# Fitting a Minibinder to Holo-[acyl-carrier-protein] Synthase

Our starting design is a helical minibinder of 84 residues, set against holo-[acyl-carrier-protein] synthase from the Terrabacteria group.

Target: MIIGVGVDIVEITRIAKILAGRGDKFLQRIFTGKELEVMPLKPATVAGRFAAKEAVVKALGVGIGLISWQEIEIIKDKLGKPKVKLTGKALKRAKVLGIAKIHLSISHSKTQAVAYVIGEG

Starting binder: DEDEKFQKLAKLLSNLSVDDGEEFYKKLSGKGLLSQKIIEAFYMLVIFYKQGKTDDAEDLVDILMVRLNDKQYEIAVKFAEKKN

A model of the two together, with the target as the first chain:
């Protein structure tokens, strides 16, 4: 049963501008150590992963101020498929909603990254 | 750099009172200069800082850094500077 859906779109040029300066501080606030170890830090990739975290927040039906970025971890599995791991308040919210699985798809054009999330019970 | 710009904006907003945040919300709502979601985000930043929820405020600043264009940034800075 579909319990929550989220979609988010991020301008790649905004991410590129952020990364051109002190992008390391931004990245450390948004992504876990594990994410940063394996994730290519290209603007399109970072935009897609940020859009994915926003889409998860929307699927959980909460504002970002109730969960933190690092409670949503996105790591590719052996087949290259992005997998979502929730911790802390994000996990508690998913359990309250009865969400057992989170499906994620990320795509981008030259200018925009989009992420789509389905929370399934 | 964008991180420095938005940390400067965050510091300006952190000095606002709740009354200042309500004034910001009322004066900009319905004028078409900023979307209602952005106005609400600025108001929530003021509330988070006054509640001592600095981590929550910082997460919201990251959303604004990704979302705001330069014009919207300047509107927010101009208002926040008038109150400091």
């Amino acid at each position: 049963m579909i319990i929550g859906v989220g979609v988010d779109i991020v301008e790649i040029t905004r991410i590129a501008k952020i990364l051109a300066g002190r992008g390391d501080k931004f990245l450390q606030r948004i992504f876990t150590g594990k994410e940063l170890e394996v994730m290519p830090l290209k603007p399109a990739t970072v935009a897609g992963r940020f859009a994915a975290k926003e889409a998860v927040v929307k699927a959980l039906g909460v504002g970002i101020g109730l969960i933190s970025w690092q409670e949503i971890e996105i790591i590719k599995d052996k087949l290259g498929k992005p997998k979502v791991k929730l911790t802390g308040k994000a996990l508690k919210r998913a359990k309250v909603l009865g969400i057992a699985k989170i499906h994620l798809s990320i795509s981008h054009s030259k200018t925009q990254a989009v992420a789509y999330v389905i929370g399934e019970g | 750099d964008e991180d420095e710009k938005f940390q400067k904006l965050a510091k300006l907003l952190s000095n606002l009172s709740v009354d200042d945040g309500e004034e910001f919300y009322k004066k900009l709502s319905g004028k078409g200069l900023l979307s209602q979601k952005i106005i609400e985000a600025f108001y929530m930043l003021v509330i988070f800082y006054k509640q001592g929820k600095t981590d929550d405020a910082e997460d919201l600043v990251d959303i604004l850094m990704v979302r705001l264009n330069d014009k919207q940034y300047e509107i927010a800075v101009k208002f926040a500077e008038k109150k400091n």

All structures and binding effects here are computed, and none has been tested by experiment.

The binder rests mainly on its fourth helix. There, Val66 sits against the target's Val10, Ile15, Phe26 and Phe50, and Ile63 against its Glu54, Ile64 and Trp69. Nearby, binder Asp62 forms a salt bridge with target Arg29, and binder Arg67 with target Asp8 and Glu54. Acidic residues on the first helix reach the target's Arg14, Lys17 and Arg29.

Every substitution is made in the binder and judged against the current lead, the best design so far.

## 1. Leu68Lys

Leu68, in the loop after helix 4, only grazes target Arg14. Does Leu68Lys do anything to binding at all?

Yes, it is predicted to weaken it greatly, and the binder can no longer be placed reliably. A positive charge beside that arginine may be repelled. We keep the starting design.

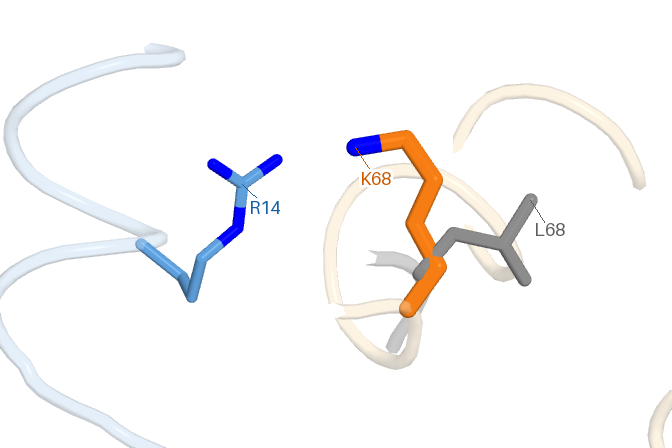
Leu68Lys near target Arg14, with the old side chain gray, the new one orange and the target residue blue. Here and below, any dashes link polar atoms that lie close in one sampled model; some don't hold up in repeat predictions, and the text doesn't count them.

## 2. Glu2Ala and Glu58Leu

Glu2, on helix 1, forms salt bridges with target Arg14 and Lys17 and touches Ile18. Glu58, on helix 4, leans on target Arg29. Glu2Ala with Glu58Leu: keep or toss?

Toss; predicted binding is far worse, and no dependable pose emerges. Removing acids from a basic surface is the likely cost, though we cannot blame either substitution alone.

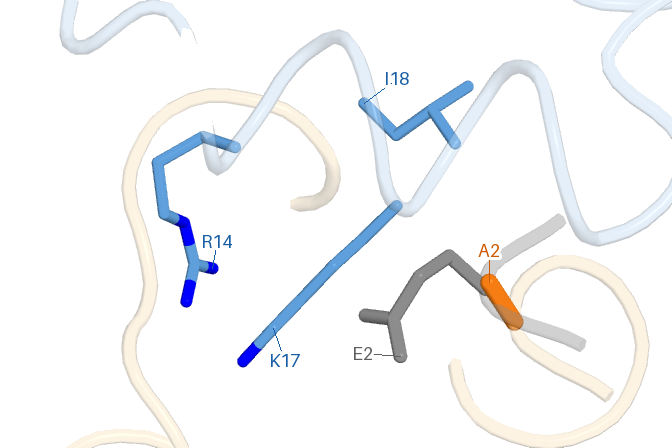
Glu2Ala with target Arg14, Lys17 and Ile18.

## 3. Leu68Met

Return to the loop, where Leu68 brushes target Arg14. Gain, loss or no change from Leu68Met?

A predicted gain, and this becomes the current lead. Met68 makes a backbone hydrogen bond to target Arg14, while binder Lys37 picks up a salt bridge with target Glu54. Flexible like lysine but uncharged, methionine may let the loop settle without repulsion.

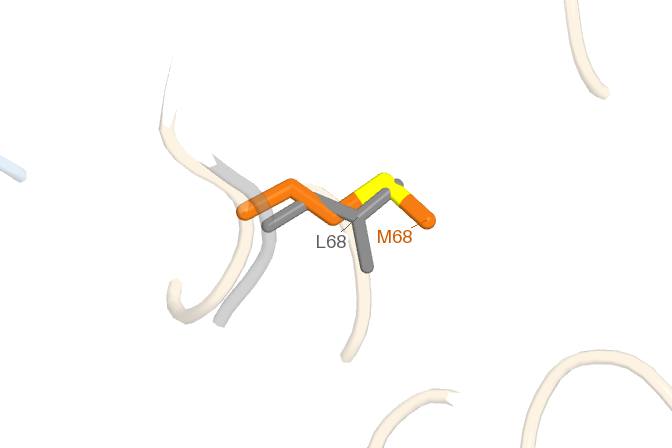
Leu68Met, with no target residue close enough to draw.

## 4. Arg67Lys and Lys82Glu

Arg67, on helix 4, pairs with target Asp8 and Glu54 and hydrogen-bonds to the backbone of target Ile9. Lys82, on helix 5, has no lasting contact. Do Arg67Lys and Lys82Glu do anything to binding?

Not really; the prediction is about the same, and the current lead stays. Lys67 holds only the Asp8 bridge, and Glu82 finds no partner. The binder shifts, its Asp3 trading a bridge with target Arg29 for bridges with Arg22 and Lys25, so gains may offset losses.

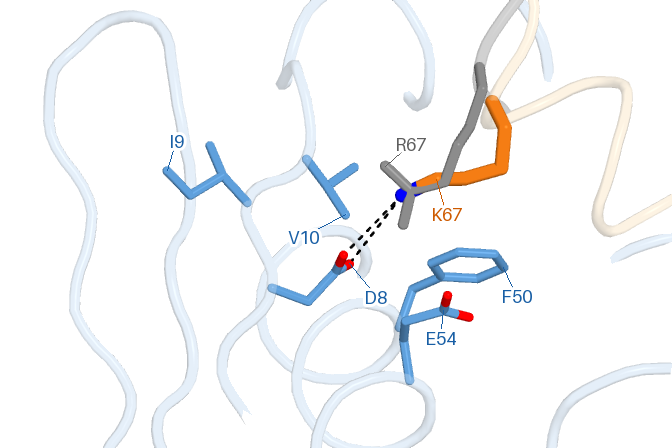
Arg67Lys with target Asp8, Ile9 and Glu54.

## 5. Met65Ile

Met65, on helix 4, lies against target Ile18 and makes a backbone hydrogen bond to target Arg14. Would you keep Met65Ile or toss it?

Toss it; modelled binding worsens. Both contacts survive, so they do not explain the result. Elsewhere, binder Glu2 loses its bridge to target Lys17, perhaps because the branched side chain disturbs how helix 1 sits.

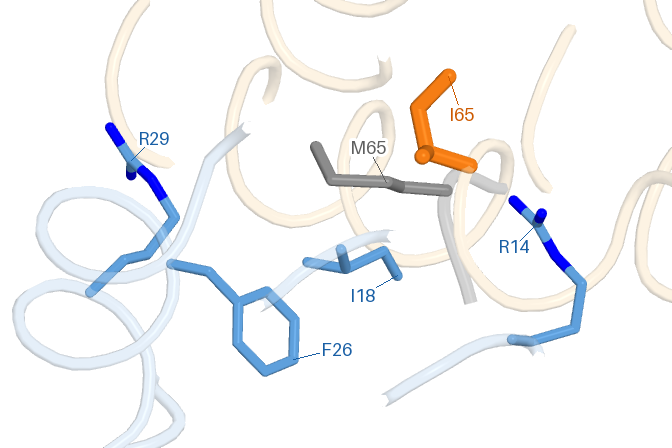
Met65Ile with target Arg14, Ile18, Phe26 and Arg29.

## 6. Asp56Gln and Ile63Leu

On helix 4, Asp56 touches target Gly65, and Ile63 rests on target Ile64 and Trp69. Gain, loss or no change from Asp56Gln with Ile63Leu?

A computed gain, so both join the current lead. Gln56 only skims target Gly65 and Lys89, while Leu63 keeps the isoleucine's partners. Binder Met44 now meets target Ile64, and binder Leu60 meets target Gly65. Better seating on this target loop may explain the gain, but neither substitution can claim it alone.

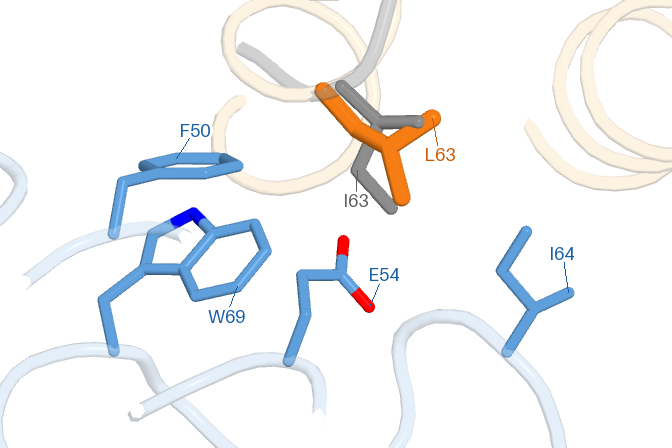
Ile63Leu with target Phe50, Glu54, Ile64 and Trp69.

## 7. Leu60Trp

Leu60, on helix 4, lies along target Ile64 and Gly65. Does Leu60Trp make any difference?

Yes, predicted binding falls sharply, so leucine stays. Trp60 touches target Ile64 and hydrogen-bonds to its backbone, but binder Met44 loses that residue and binder Asp62 loses target Phe26. The large ring probably wedges its neighbours out of place, costing more than a new bond repays.

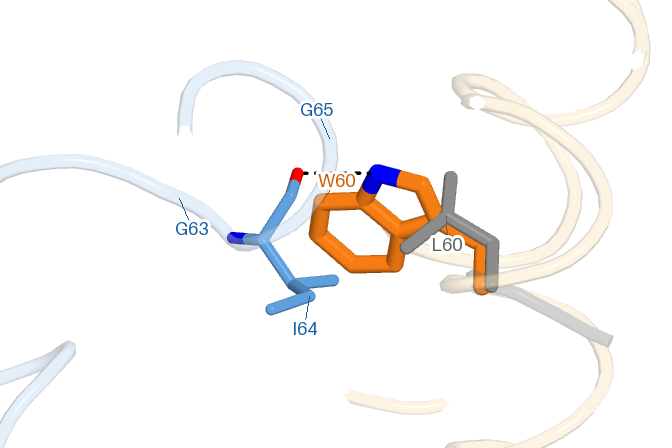
Leu60Trp with target Gly63, Ile64 and Gly65.

## 8. Ala41Pro

Ala41, on helix 3, scarcely reaches target Ile64. Ala41Pro: keep or toss, as far as binding goes?

Either; expected binding is about the same, and we stay with alanine. Pro41 makes no lasting contact. Binder Lys37 loses its salt bridges, while binder Leu63 gains target Phe50. Proline usually strains a helix, and the contacts do not clearly show why it is tolerated here.

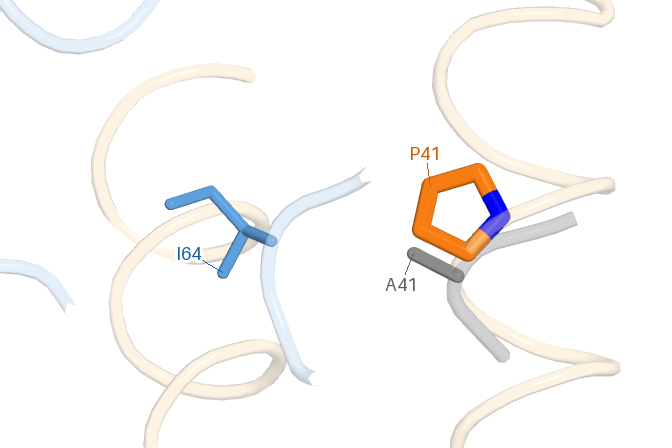
Ala41Pro with target Ile64.

## 9. Lys37Glu

Lys37, also on helix 3, bridges to target Asp8 and Glu54 but sits near target Lys58. Gain, loss or no change from Lys37Glu?

The prediction is a gain, giving us a new current lead. Glu37 now faces those acids with a negative charge of its own, so its contacts do not explain the result. Relief from Lys58 may help, as may changes on helix 1, where Asp3 bridges to target Arg22 and Lys25, and binder Phe6 settles against that arginine.

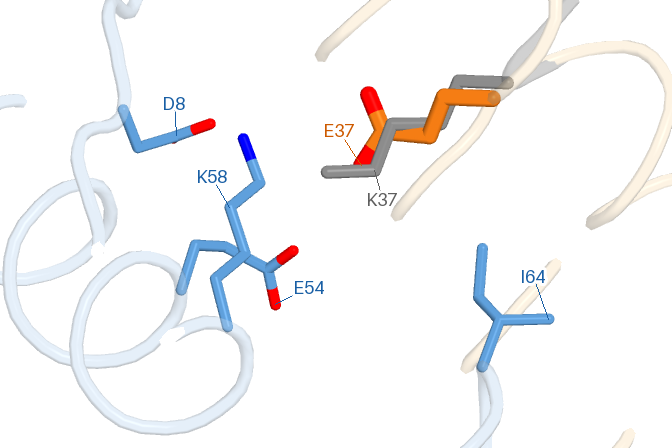
Lys37Glu with target Asp8, Glu54, Lys58 and Ile64.

## 10. Asp59Glu

Asp59, on helix 4, pairs with target Arg29 and touches target Trp69. Does Asp59Glu affect binding at all?

Not really; it is predicted to be neutral and is not carried forward. Glu59 still touches both, but exchanges the salt bridge for a hydrogen bond to target Ser68, apparently an even trade.

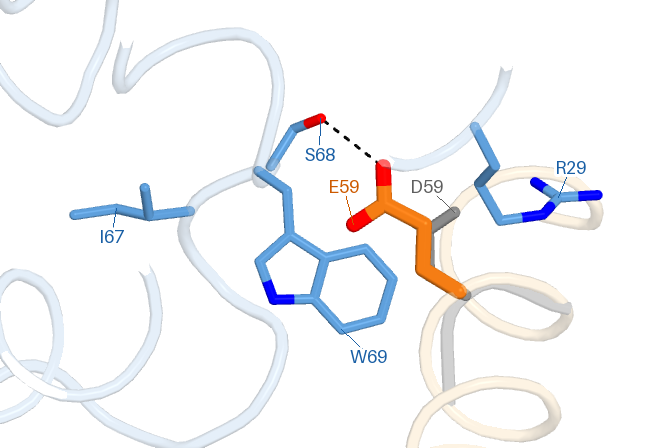
Asp59Glu with target Arg29, Ser68 and Trp69.

## 11. Asp55Gly

Asp55, on helix 4, makes only glancing contact with target Arg29. Should we keep Asp55Gly or toss it?

Either would do; computed binding hardly moves, and the current lead stands. Glycine has the same faint contact, suggesting that this side chain contributes little.

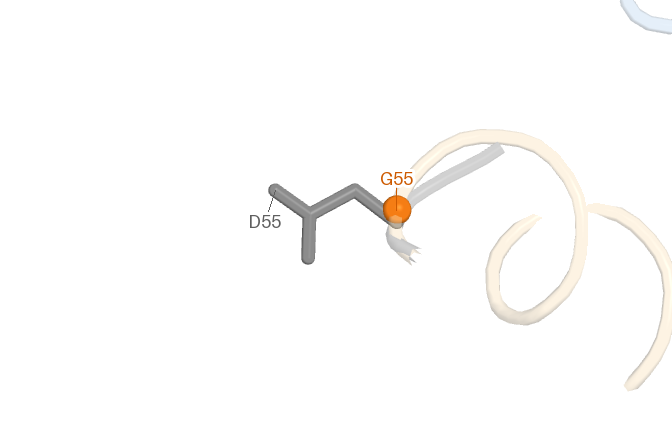
Asp55Gly, with no target residue near enough to show.

## 12. Leu63Asn

Leu63, on helix 4, nestles among target Phe50, Ile64 and Trp69. Is Leu63Asn a gain, a loss or neither?

A predicted loss, so leucine remains. Asn63 retains only Trp69. Isoleucine and leucine both reach more of this hydrophobic patch, which probably offers a polar amide little in return for shedding water.

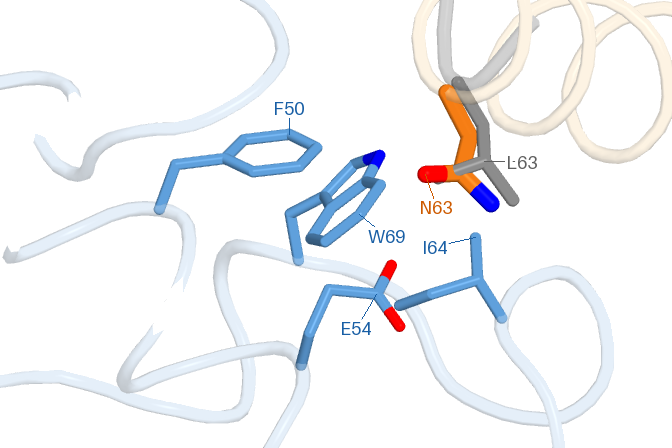
Leu63Asn with target Phe50, Glu54, Ile64 and Trp69.

## 13. Arg67Glu

Arg67 still holds the target's Asp8, Glu54 and Ile9 backbone, with target Lys58 close by. Does Arg67Glu do anything to binding?

Yes, it is expected to weaken it, and we keep arginine. The salt bridges and hydrogen bond vanish, leaving Glu67 beside Asp8, where repulsion is likely. Notice that a charge reversal favored at binder position 37 does not transfer here.

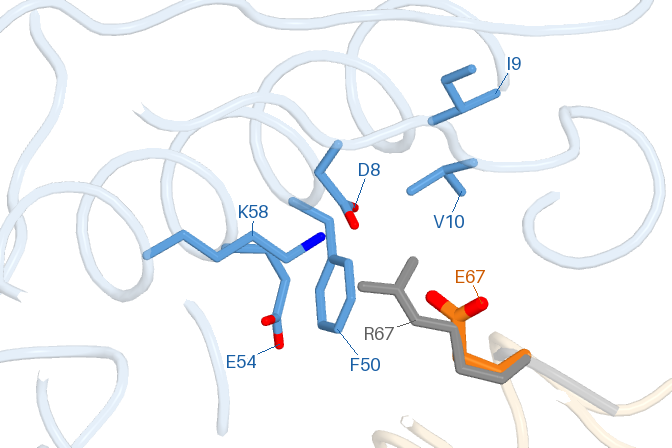
Arg67Glu with target Asp8, Ile9, Glu54 and Lys58.

## 14. Phe6Asp and Glu40Trp

Phe6, on helix 1, rests on target Arg22, while Glu40, on helix 3, just brushes target Ile64. Phe6Asp with Glu40Trp: keep or toss?

Toss; modelled binding is much worse. Asp6 pairs with target Arg29, Trp40 finds no steady partner, and binder Asp3 loses its bridge to target Arg22. A looser hold on Arg22 or the added bulk could be responsible, and we cannot separate them.

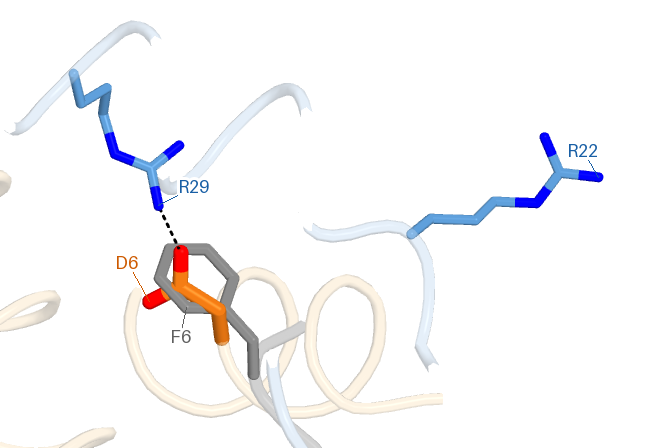
Phe6Asp with target Arg22 and Arg29.

## 15. Asp62Lys

Asp62, on helix 4, bridges target Arg22 and Arg29 and touches target Phe26. Gain, loss or no change from Asp62Lys?

A large predicted loss, so aspartate stays. With no trustworthy pose we cannot read new contacts, but a lysine between those arginines would plausibly turn attraction into repulsion.

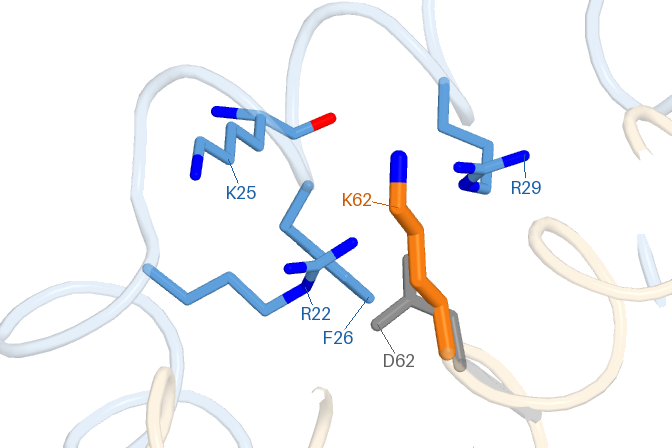
Asp62Lys laid onto the earlier design's pose, with target Arg22, Lys25, Phe26 and Arg29.

## 16. Arg67Ala

Consider Arg67 again, tied to target Asp8, Glu54 and Ile9. Does Arg67Ala change anything?

Yes, predicted binding weakens, and the current lead holds. Ala67 has no stable contact with the target. Since alanine brings no repelling charge, the arginine's own interactions appear to matter.

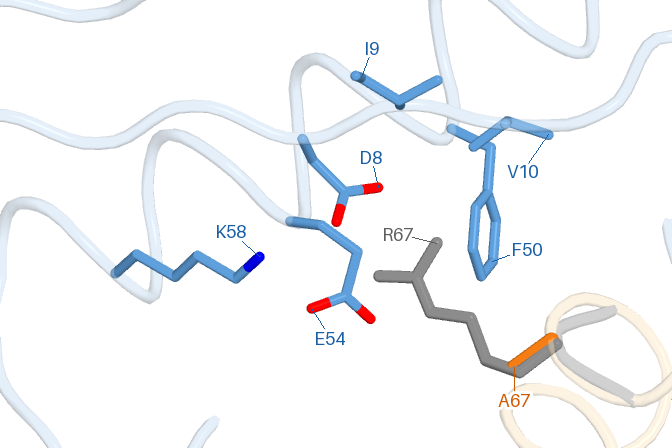
Arg67Ala with target Asp8, Ile9, Glu54 and Lys58.

## What does this target want?

The best design comes from round 9. It carries Lys37Glu, Asp56Gln, Ile63Leu and Leu68Met, has a confidently modelled interface, and is predicted to bind far better than the start.

Its sequence: DEDEKFQKLAKLLSNLSVDDGEEFYKKLSGKGLLSQEIIEAFYMLVIFYKQGKTDQAEDLVDLLMVRMNDKQYEIAVKFAEKKN

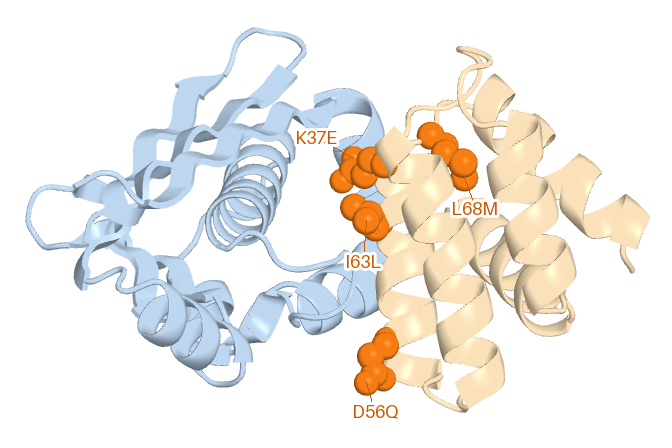
The final complex, with the target pale blue, the binder pale orange and side chains that differ from the start as orange spheres.

The predictions favor a binder whose fourth helix has a hydrophobic center: Leu63 against target Phe50, Ile64 and Trp69, and Leu60 along target Gly65. Binder Val66 covers target Ile15, Ile18, Phe26 and Phe50, though no round varies it.

Around that center, they favor an acid at binder position 62 for target Arg22 and Arg29, and a positive side chain at 67 for target Asp8, with arginine also reaching Glu54. They prefer methionine at binder positions 65 and 68 and, for less evident reasons, glutamate at 37. Support for the binder's Glu2, Phe6, Gln56 and Glu58 comes only from paired substitutions, while positions 41, 55 and 59 tolerate the changes tried.

They argue against a bulky ring at binder position 60, a small polar residue at 63, isoleucine at 65, losing the positive charge at 67, and placing lysine beside the target's arginines at 62 or 68.